Shaping a minibinder for a YubB ferredoxin-like protein

The target is a YubB ferredoxin-like domain-containing protein from the Terrabacteria group of bacteria, and the sequence used here may be just one domain of it.

Target sequence: MGYYVRIEETASNFKIKKENFERGYEIVCDLNRHDYLKHGGKFGGDPTPKPADSKSCAGNPDVWFSWMPWNYDELCGNLVEVLEMVGFGVEFDDAGNISGLSYDDKTGCEETFLNALKPVIEEGSYLTWAGEEGGEWGMVF

The site centers on the target's strand residues Gly124 to Thr128 and Glu136 to Phe141. Around them lie Glu111, Asn115 and Lys118, which are helical, and the loop residues Glu8 and Ala11.

The starting binder has 76 residues: NLDPDTIILTVDLDGNGKILIYDSNGNLIEEEEAVEDETRKERVIRILRIVLARFPGYSIRWRVENGILIITLTPN

Structure prediction before any mutation:
């Protein structure tokens, strides 16, 4: 049974300026090096060397973020694609900045990715969350 | 979230009087007057603004549990 969480969009205000998308992408690609933050993967072993045909420099084929491919940094070409693969819907303003996030899916690695992205999230951004049993929580950047 | 520089604050949201913000040792670190016609969500937002002003350079994760607002501050 998956536990579902959602962003309450009317109680949230989120921004990443487009000039920071490349830095944000580098951050989430580098995040894939941090196996200790991952909770998906094969049981019963230490991480193994990457397959010879993998192009991912960061990923570990034996340990991955929940619901994410182990090599998402190879599969995605930009920040928005990574966010969408995590499960976020991404909204843009007229200037091309990310001006909103939606989420309505099983909980997994969403907060891990958001915490890593703090350096590129506009100060004072906040997200309000609700759980399927009525829990409330949030983050302020 | 267990960084040694992490700060945890609590606020009883169901109180009828002043907003009282306590640290994890039970010390009162901030108090504010009640505001009329404030919803619980508006009260949370106002408390978070006070906390952000008091603790610059921190990020917040907050939750509500049994009428208690629990605020976790992590250094940026």
């Amino acid at each position: 049974m998956g536990y579902y969480v959602r962003i309450e969009e009317t109680a949230s205000n989120f921004k990443i300026k487009k000039e920071n998308f490349e830095r944000g992408y580098e951050i989430v690609c580098d995040l894939n090096r941090h196996d200790y933050l991952k909770h998906g993967g094969k049981f019963g072993g230490d991480p193994t060397p990457k397959p010879a045909d993998s192009k991912s420099c960061a990923g570990n084929p034996d340990v991955w973020f929940s619901w994410m491919p182990w090599n998402y940094d190879e599969l995605c070409g930009n920040l928005v694609e990574v966010l969408e693969m995590v499960g976020f819907g991404v909204e843009f303003d007229d200037a091309g900045n990310i001006s909103g996030l939606s989420y309505d899916d099983k909980t997994g690695c969403e907060e891990t990715f958001l915490n890593a992205l703090k350096p590129v999230i506009e100060e004072g951004s906040y997200l309000t969350w609700a759980g399927e049993e009525g829990g409330e929580w949030g983050m302020v950047f | 979230n267990l960084d040694p520089d992490t700060i945890i604050l609590t606020v009883d949201l169901d109180g009828n009087g002043k907003i009282l913000i306590y640290d994890s040792n039970g010390n009162l670190i901030e108090e504010e007057e009640a505001v009329e016609d404030e919803t619980r969500k508006e009260r949370v937002i106002r408390i978070l603004r006070i906390v952000l002003a008091r603790f610059p350079g921190y990020s917040i994760r907050w939750r509500v549990e049994n009428g208690i607002l629990i605020i976790t501050l992590t250094p940026n």

It meets the target with its first helix and its fourth strand, which pairs with the target's Glu136 to Val140 through backbone hydrogen bonds. None of these binders has been made or tested, so every structure and binding effect is a prediction. Each variant is built on the best design so far, the baseline, and compared with it.

We begin with two substitutions in the binder's helix, Leu48→Ala and Ala53→Asp. Leu48 only grazes the target's Val140, and Ala53 has no steady contact. The predicted outcome is an improvement, and both join the baseline. Neither new residue adds a contact, but the binder's Ile45 now rests on the target's Tyr126, and its Arg49 reaches the target's Gly124 and hydrogen bonds to the backbone there. A smaller residue at 48 may let the helix settle closer, though the two substitutions can't be separated.

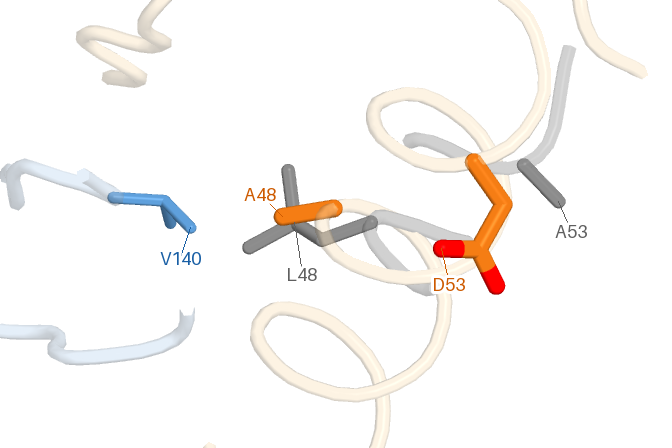
Leu48→Ala and Ala53→Asp with the target's Val140, showing old side chains in gray, new ones in orange and target residues in blue. In every panel, a dashed line is a polar contact in that particular model; only those that persist from model to model count as bonds in the text.

Next come Arg61→Val and Arg63→Ile on the binder's strand. Both arginines lie against the target's Trp137, and Arg61 also forms a salt bridge with its Glu111. The pair is worth a look because it severely impairs predicted binding. No reliable bound arrangement emerges. Valine and isoleucine generally suit strands, but they lack arginine's reach and charge, which may be what this surface needs.

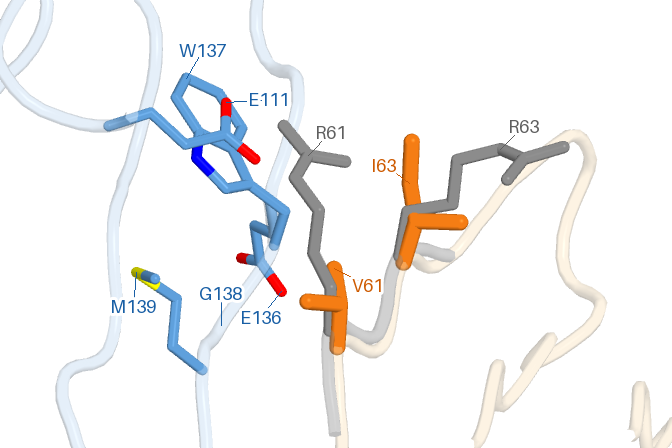
Arg61→Val and Arg63→Ile with the target's Glu111 and Trp137.

Leu52→Val shortens a helix residue that brushes the target's Val140 and Phe141, while Arg61→Glu reverses the charge facing its Glu111. Predicted affinity falls far below the baseline, and again the binder finds no convincing position. Repulsion between two glutamates is a plausible cause, though the valine may contribute.

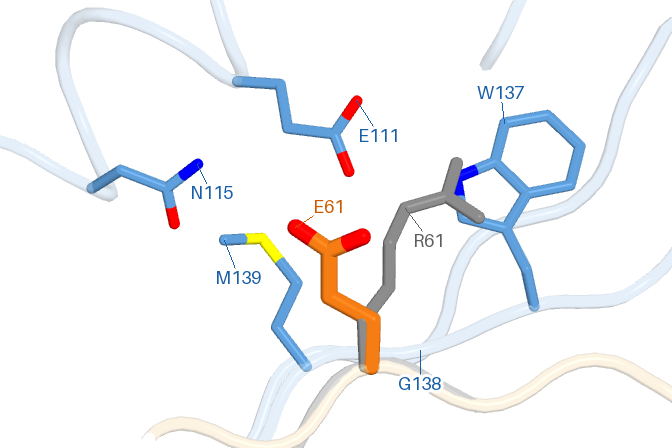
Arg61→Glu with the target's Glu111, Asn115 and Trp137.

Another variant combines Trp62→Glu with Arg63→Leu. Trp62 spreads across the target's Thr128, Glu136, Trp137 and Gly138 and pairs with the Gly138 backbone, while Arg63 leans on the target's Trp137. The computed result is a steep decline, with no dependable model of the complex. Glycine has no side chain, leaving room that a broad ring can cover. Glutamate would probably leave that space open and bring a negative charge near the target's Glu136.

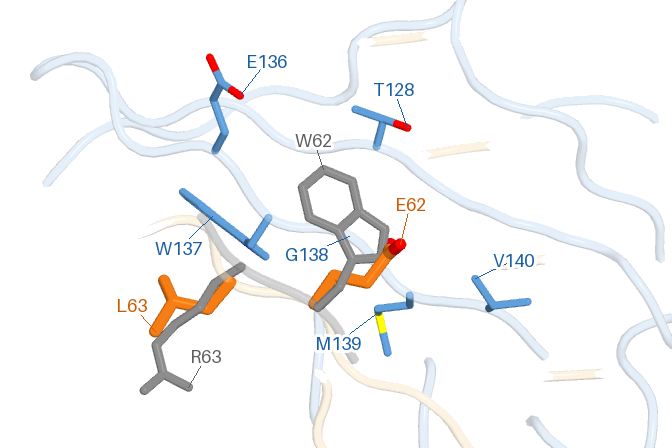
Trp62→Glu and Arg63→Leu, laid onto the baseline's pose, with the target's Thr128 and Glu136 to Val140.

Back on the helix, we have Arg40→Ile and Arg49→Phe. Arg40 makes no lasting contact, whereas Arg49 touches the target's Gly124 and Tyr126 and hydrogen bonds to the Gly124 backbone. This pair greatly improves predicted binding and becomes the new baseline. Phe49 gives up the hydrogen bond but covers the target's Gly124, Tyr126 and Val140. The binder's Ala48 now sits firmly on that same valine, and its Leu52 on the target's Phe141. Since Ile40 stays out of the interface, the likelier explanation is a ring completing a nonpolar cluster, although it is not tried alone.

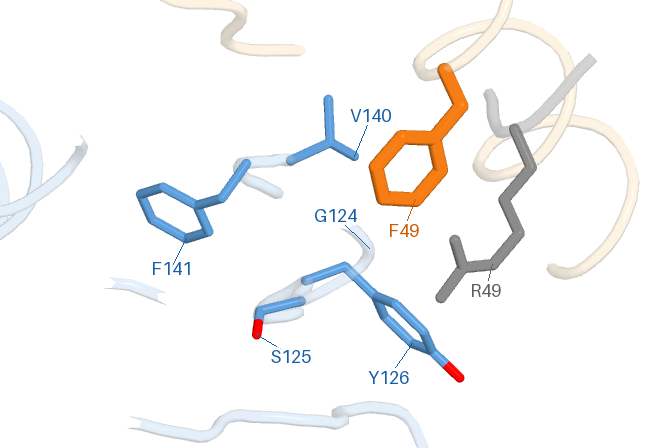
Arg49→Phe with the target's Gly124, Tyr126, Val140 and Phe141.

Leu52→Ile and Arg61→Ile follow. Leu52 now lies on the target's Val140 and Phe141, and Arg61 still engages its Glu111 and Trp137. Modelled affinity drops sharply. Ile52 keeps only Val140, and Ile61 loses both of arginine's partners, merely skimming the target's Gly138 and Met139. Either loss could account for the drop.

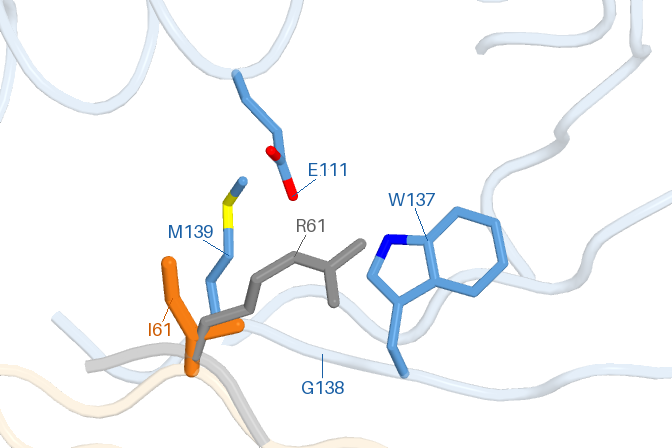
Arg61→Ile with the target's Glu111 and Trp137 to Met139.

The next substitutions are Lys41→Ala and Arg61→Val. In the baseline, Lys41 forms salt bridges with the target's Glu8 and Glu136 and touches its Thr128, while Arg61 pairs with its Glu111. The prediction is a large decline. Ala41 reaches nothing consistently, Val61 hardly meets the target, and the binder's Ala48 and Leu52 slip off the target's Val140 and Phe141, respectively. The two positive charges may help hold the binder in place across this acidic site.

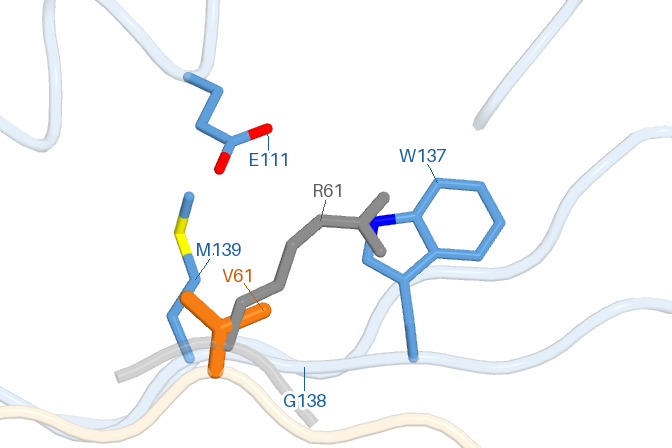
Arg61→Val with the target's Glu111 and Trp137 to Met139.

Leu52→Ile and Ile60→Ala alter two residues that meet the target's Val140, one from the helix and one from the strand. Together they badly weaken predicted binding. Ala60 makes a backbone hydrogen bond to Val140 but no longer packs against it. Ile52 again misses the target's Phe141, and the binder's Ala48 comes away from Val140. A backbone bond apparently cannot make up for so much lost nonpolar contact.

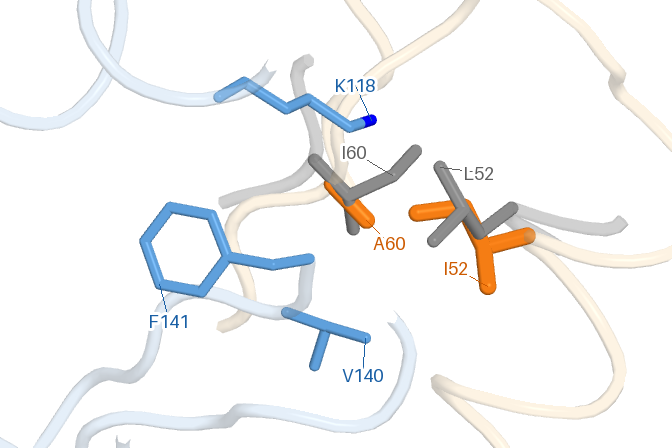
Leu52→Ile and Ile60→Ala with the target's Val140 and Phe141.

With Ile60→Thr and Arg63→Gln, the residues replaced rest on the target's Val140 and Trp137, respectively. Predicted affinity stays about level, so the baseline is unchanged. Thr60 keeps the packing and adds a backbone hydrogen bond to Val140, and Gln63 still lies on Trp137. Threonine is branched like isoleucine and glutamine is long and flexible like arginine, so shape may be enough here. A charge at 63 seems dispensable.

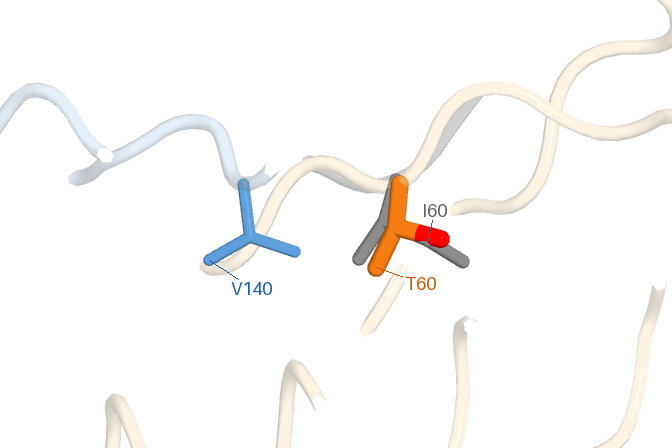
Ile60→Thr with the target's Val140.

Ala48→Trp and Leu52→Tyr put large rings on the helix, where both old residues touch the target's Val140 and Leu52 also meets its Phe141. The outcome is a major decline in computed binding, with no trustworthy placement of the binder. The likely trouble is crowding, since the helix already lies close enough for an alanine to touch the target.

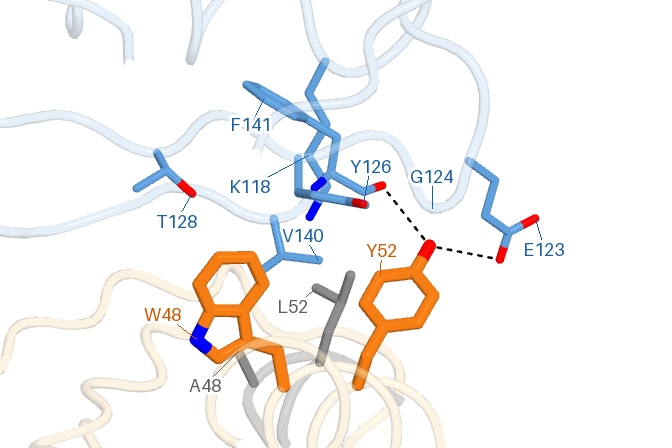
Ala48→Trp and Leu52→Tyr with the target's Tyr126, Val140 and Phe141.

Now consider Phe49→Tyr with Arg63→Met. Phe49 covers the target's Gly124, Tyr126 and Val140, and Arg63 lies on its Trp137. The combination strongly impairs predicted binding. Met63 keeps its contact. Tyr49 hydrogen bonds to the Gly124 backbone but leaves Tyr126, and the binder's Leu52 loses the target's Phe141. Accommodating the added hydroxyl may disturb the fit of the helix.

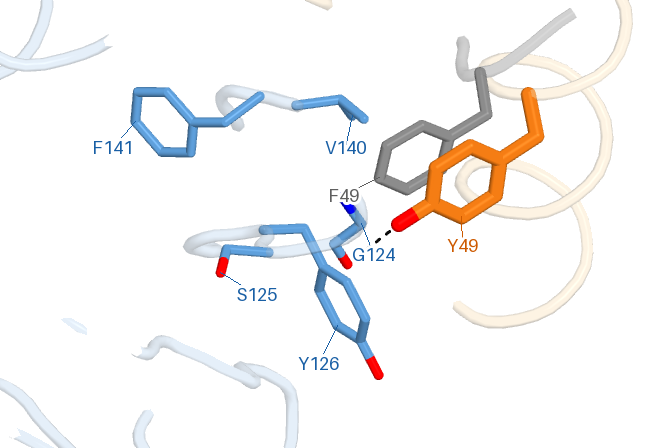
Phe49→Tyr with the target's Gly124, Tyr126, Val140 and Phe141.

Lys41→Arg and Ala48→Asp come next. Lys41 contacts the target's Glu8, Glu136 and Thr128, and Ala48 its Val140. Predicted affinity falls, though not drastically. Arg41 preserves both salt bridges but misses Thr128, Asp48 still touches Val140, and the binder's Leu52 lets go of the target's Phe141. A carboxylate pressed against a valine is the likelier culprit, because burying a charge without a partner is costly.

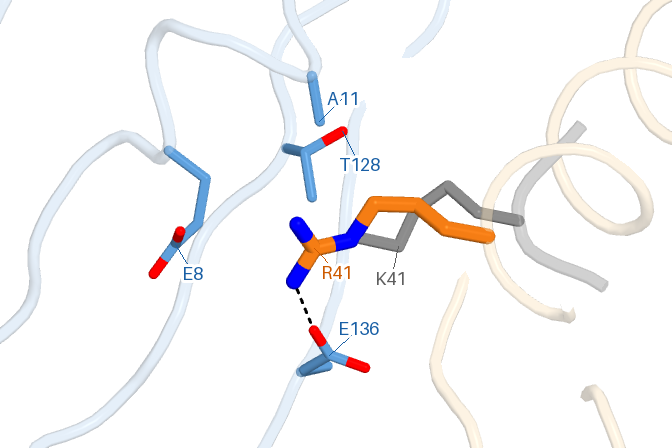
Lys41→Arg with the target's Glu8, Thr128 and Glu136.

Another variant pairs Phe49→Tyr with Arg61→Gln, changing the ring over the target's Gly124, Tyr126 and Val140 and the arginine at its Glu111 and Trp137. The modelled result is a heavy decline. Tyr49 bonds to Gly124 but loses the other two residues, and the binder's Leu52 again leaves the target's Phe141. Gln61 rests on the target's Met139 instead, which suggests that a neutral polar side chain cannot do arginine's job here.

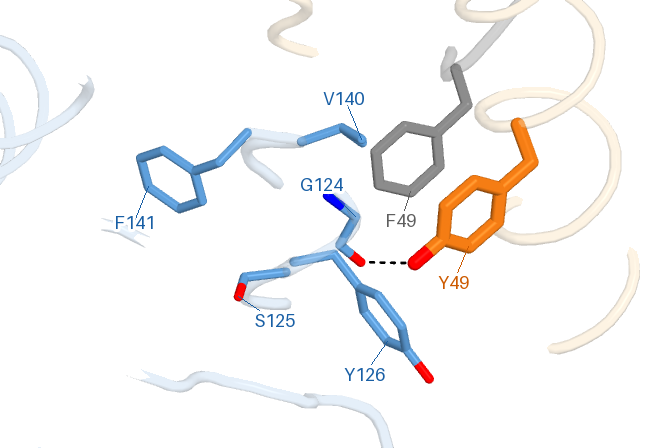
Phe49→Tyr with the target's Gly124, Tyr126 and Val140.

Ala48→Gly and Phe49→Tyr change neighbors that both pack against the target's Val140. They reduce predicted binding by a wide margin. Gly48 makes only faint contact, and the binder's Arg63 comes off the target's Trp137. Glycine removes a methyl group and tends to destabilize helices, which may matter. Tyr49 keeps all of phenylalanine's partners this time and still bonds to the target's Gly124, so lost ring contacts cannot be a general explanation for the poor showing of tyrosine variants.

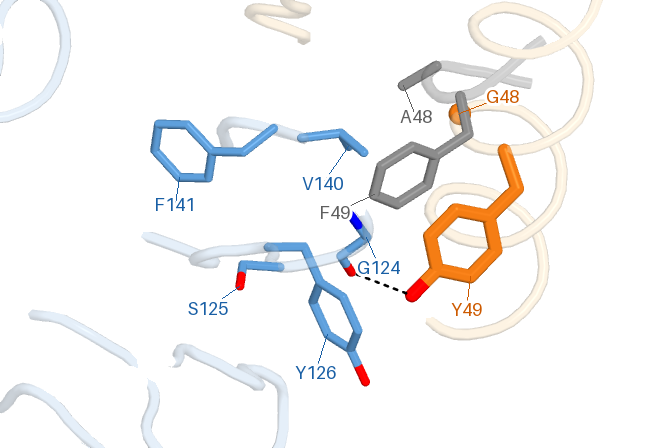
Ala48→Gly and Phe49→Tyr with the target's Gly124, Tyr126 and Val140.

In the Ile45→Phe and Leu52→Ile variant, the old residues sit on the target's Tyr126 and on its Val140 and Phe141, respectively. Computed affinity falls a long way. Phe45 keeps Tyr126 and reaches the target's Ala11, and the binder's Ser59 engages the target's Lys118. But Ile52 misses Phe141 once more, while the binder's Lys41 and Ala48 lose the target's Thr128 and Val140. Isoleucine branches nearer the backbone than leucine does and may fit poorly at 52, so the new ring is not necessarily at fault.

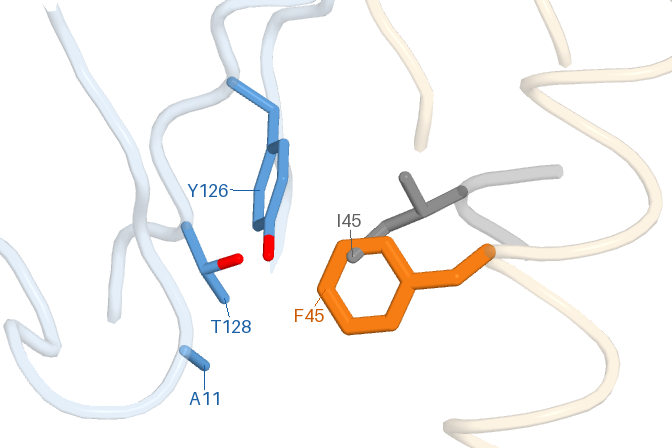
Ile45→Phe with the target's Ala11, Tyr126 and Thr128.

Tyr58→Phe and Ser59→Asp sit at the start of the binder's fourth strand. Tyr58 hydrogen bonds through its backbone to the target's Lys118, and Ser59 lightly touches that lysine and the target's Asn115. Predicted binding improves, and both substitutions enter the baseline. Phe58 retains the backbone bond, and Asp59 settles against Asn115. A negative charge near Lys118 might help, but no salt bridge appears, and the contacts explain the gain only in part.

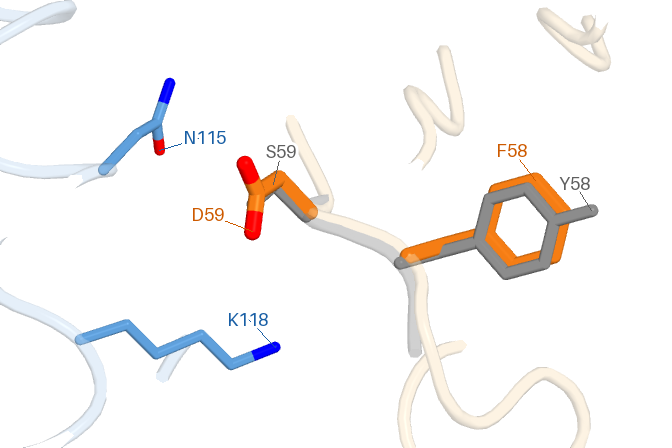
Tyr58→Phe and Ser59→Asp with the target's Asn115 and Lys118.

Phe49→Tyr and Leu52→Phe enlarge two residues that together cover the target's Gly124, Tyr126, Val140 and Phe141. The pair greatly weakens predicted binding and leaves no credible bound arrangement. Extra bulk at both positions probably overfills the space between helix and target.

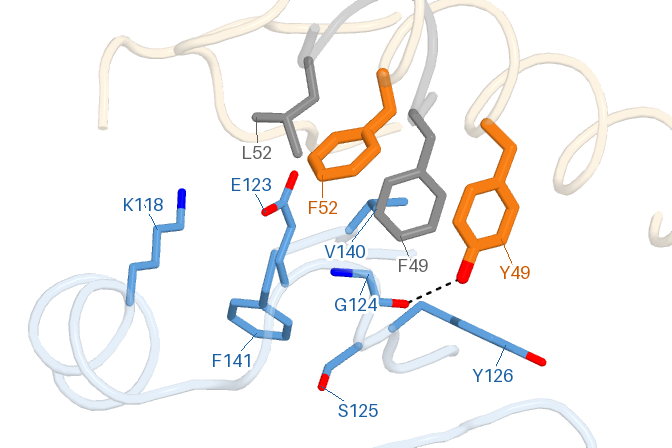
Phe49→Tyr and Leu52→Phe with the target's Gly124, Tyr126, Val140 and Phe141.

The best design overall carries Arg40→Ile, Leu48→Ala, Arg49→Phe, Ala53→Asp, Tyr58→Phe and Ser59→Asp. It is predicted to bind far better than the start, and its interface is modelled with confidence.

Final sequence: NLDPDTIILTVDLDGNGKILIYDSNGNLIEEEEAVEDETIKERVIRIAFIVLDRFPGFDIRWRVENGILIITLTPN

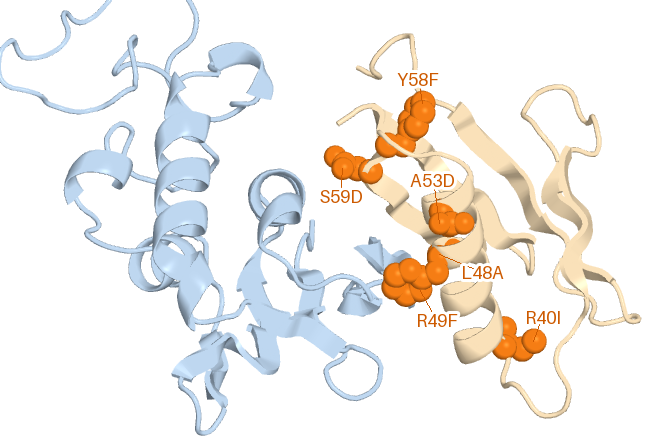
The final complex, with the target in pale blue, the binder in pale orange and the side chains that differ from the start as orange spheres.

So what does this target want? Substitutions always come in pairs here, so each preference is an inference. On the binder's helix, the predictions favor a snug nonpolar face: Ile45 on the target's Tyr126, a small Ala48 on its Val140, Phe49 across its Gly124, Tyr126 and Val140, and Leu52 reaching its Val140 and Phe141. They also favor a positive charge at 41, where lysine pairs with the target's Glu136 in the final design.

On the binder's strand, they favor Trp62 lying over the target's Gly138 and pairing with its backbone, and Arg61 meeting the target's Glu111 and Trp137. Position 60 suits a branched side chain against the target's Val140, and 63 a long one against its Trp137, with threonine and glutamine tolerated together. Phe58 and Asp59 fit beside the target's Lys118 and Asn115.

The predictions argue most consistently against replacing Arg61 or Leu52 and against tyrosine at 49, since every such variant fares much worse. With less evidence, they also discourage glycine, aspartate or tryptophan at 48, alanine at 41 or 60, and glutamate at 62.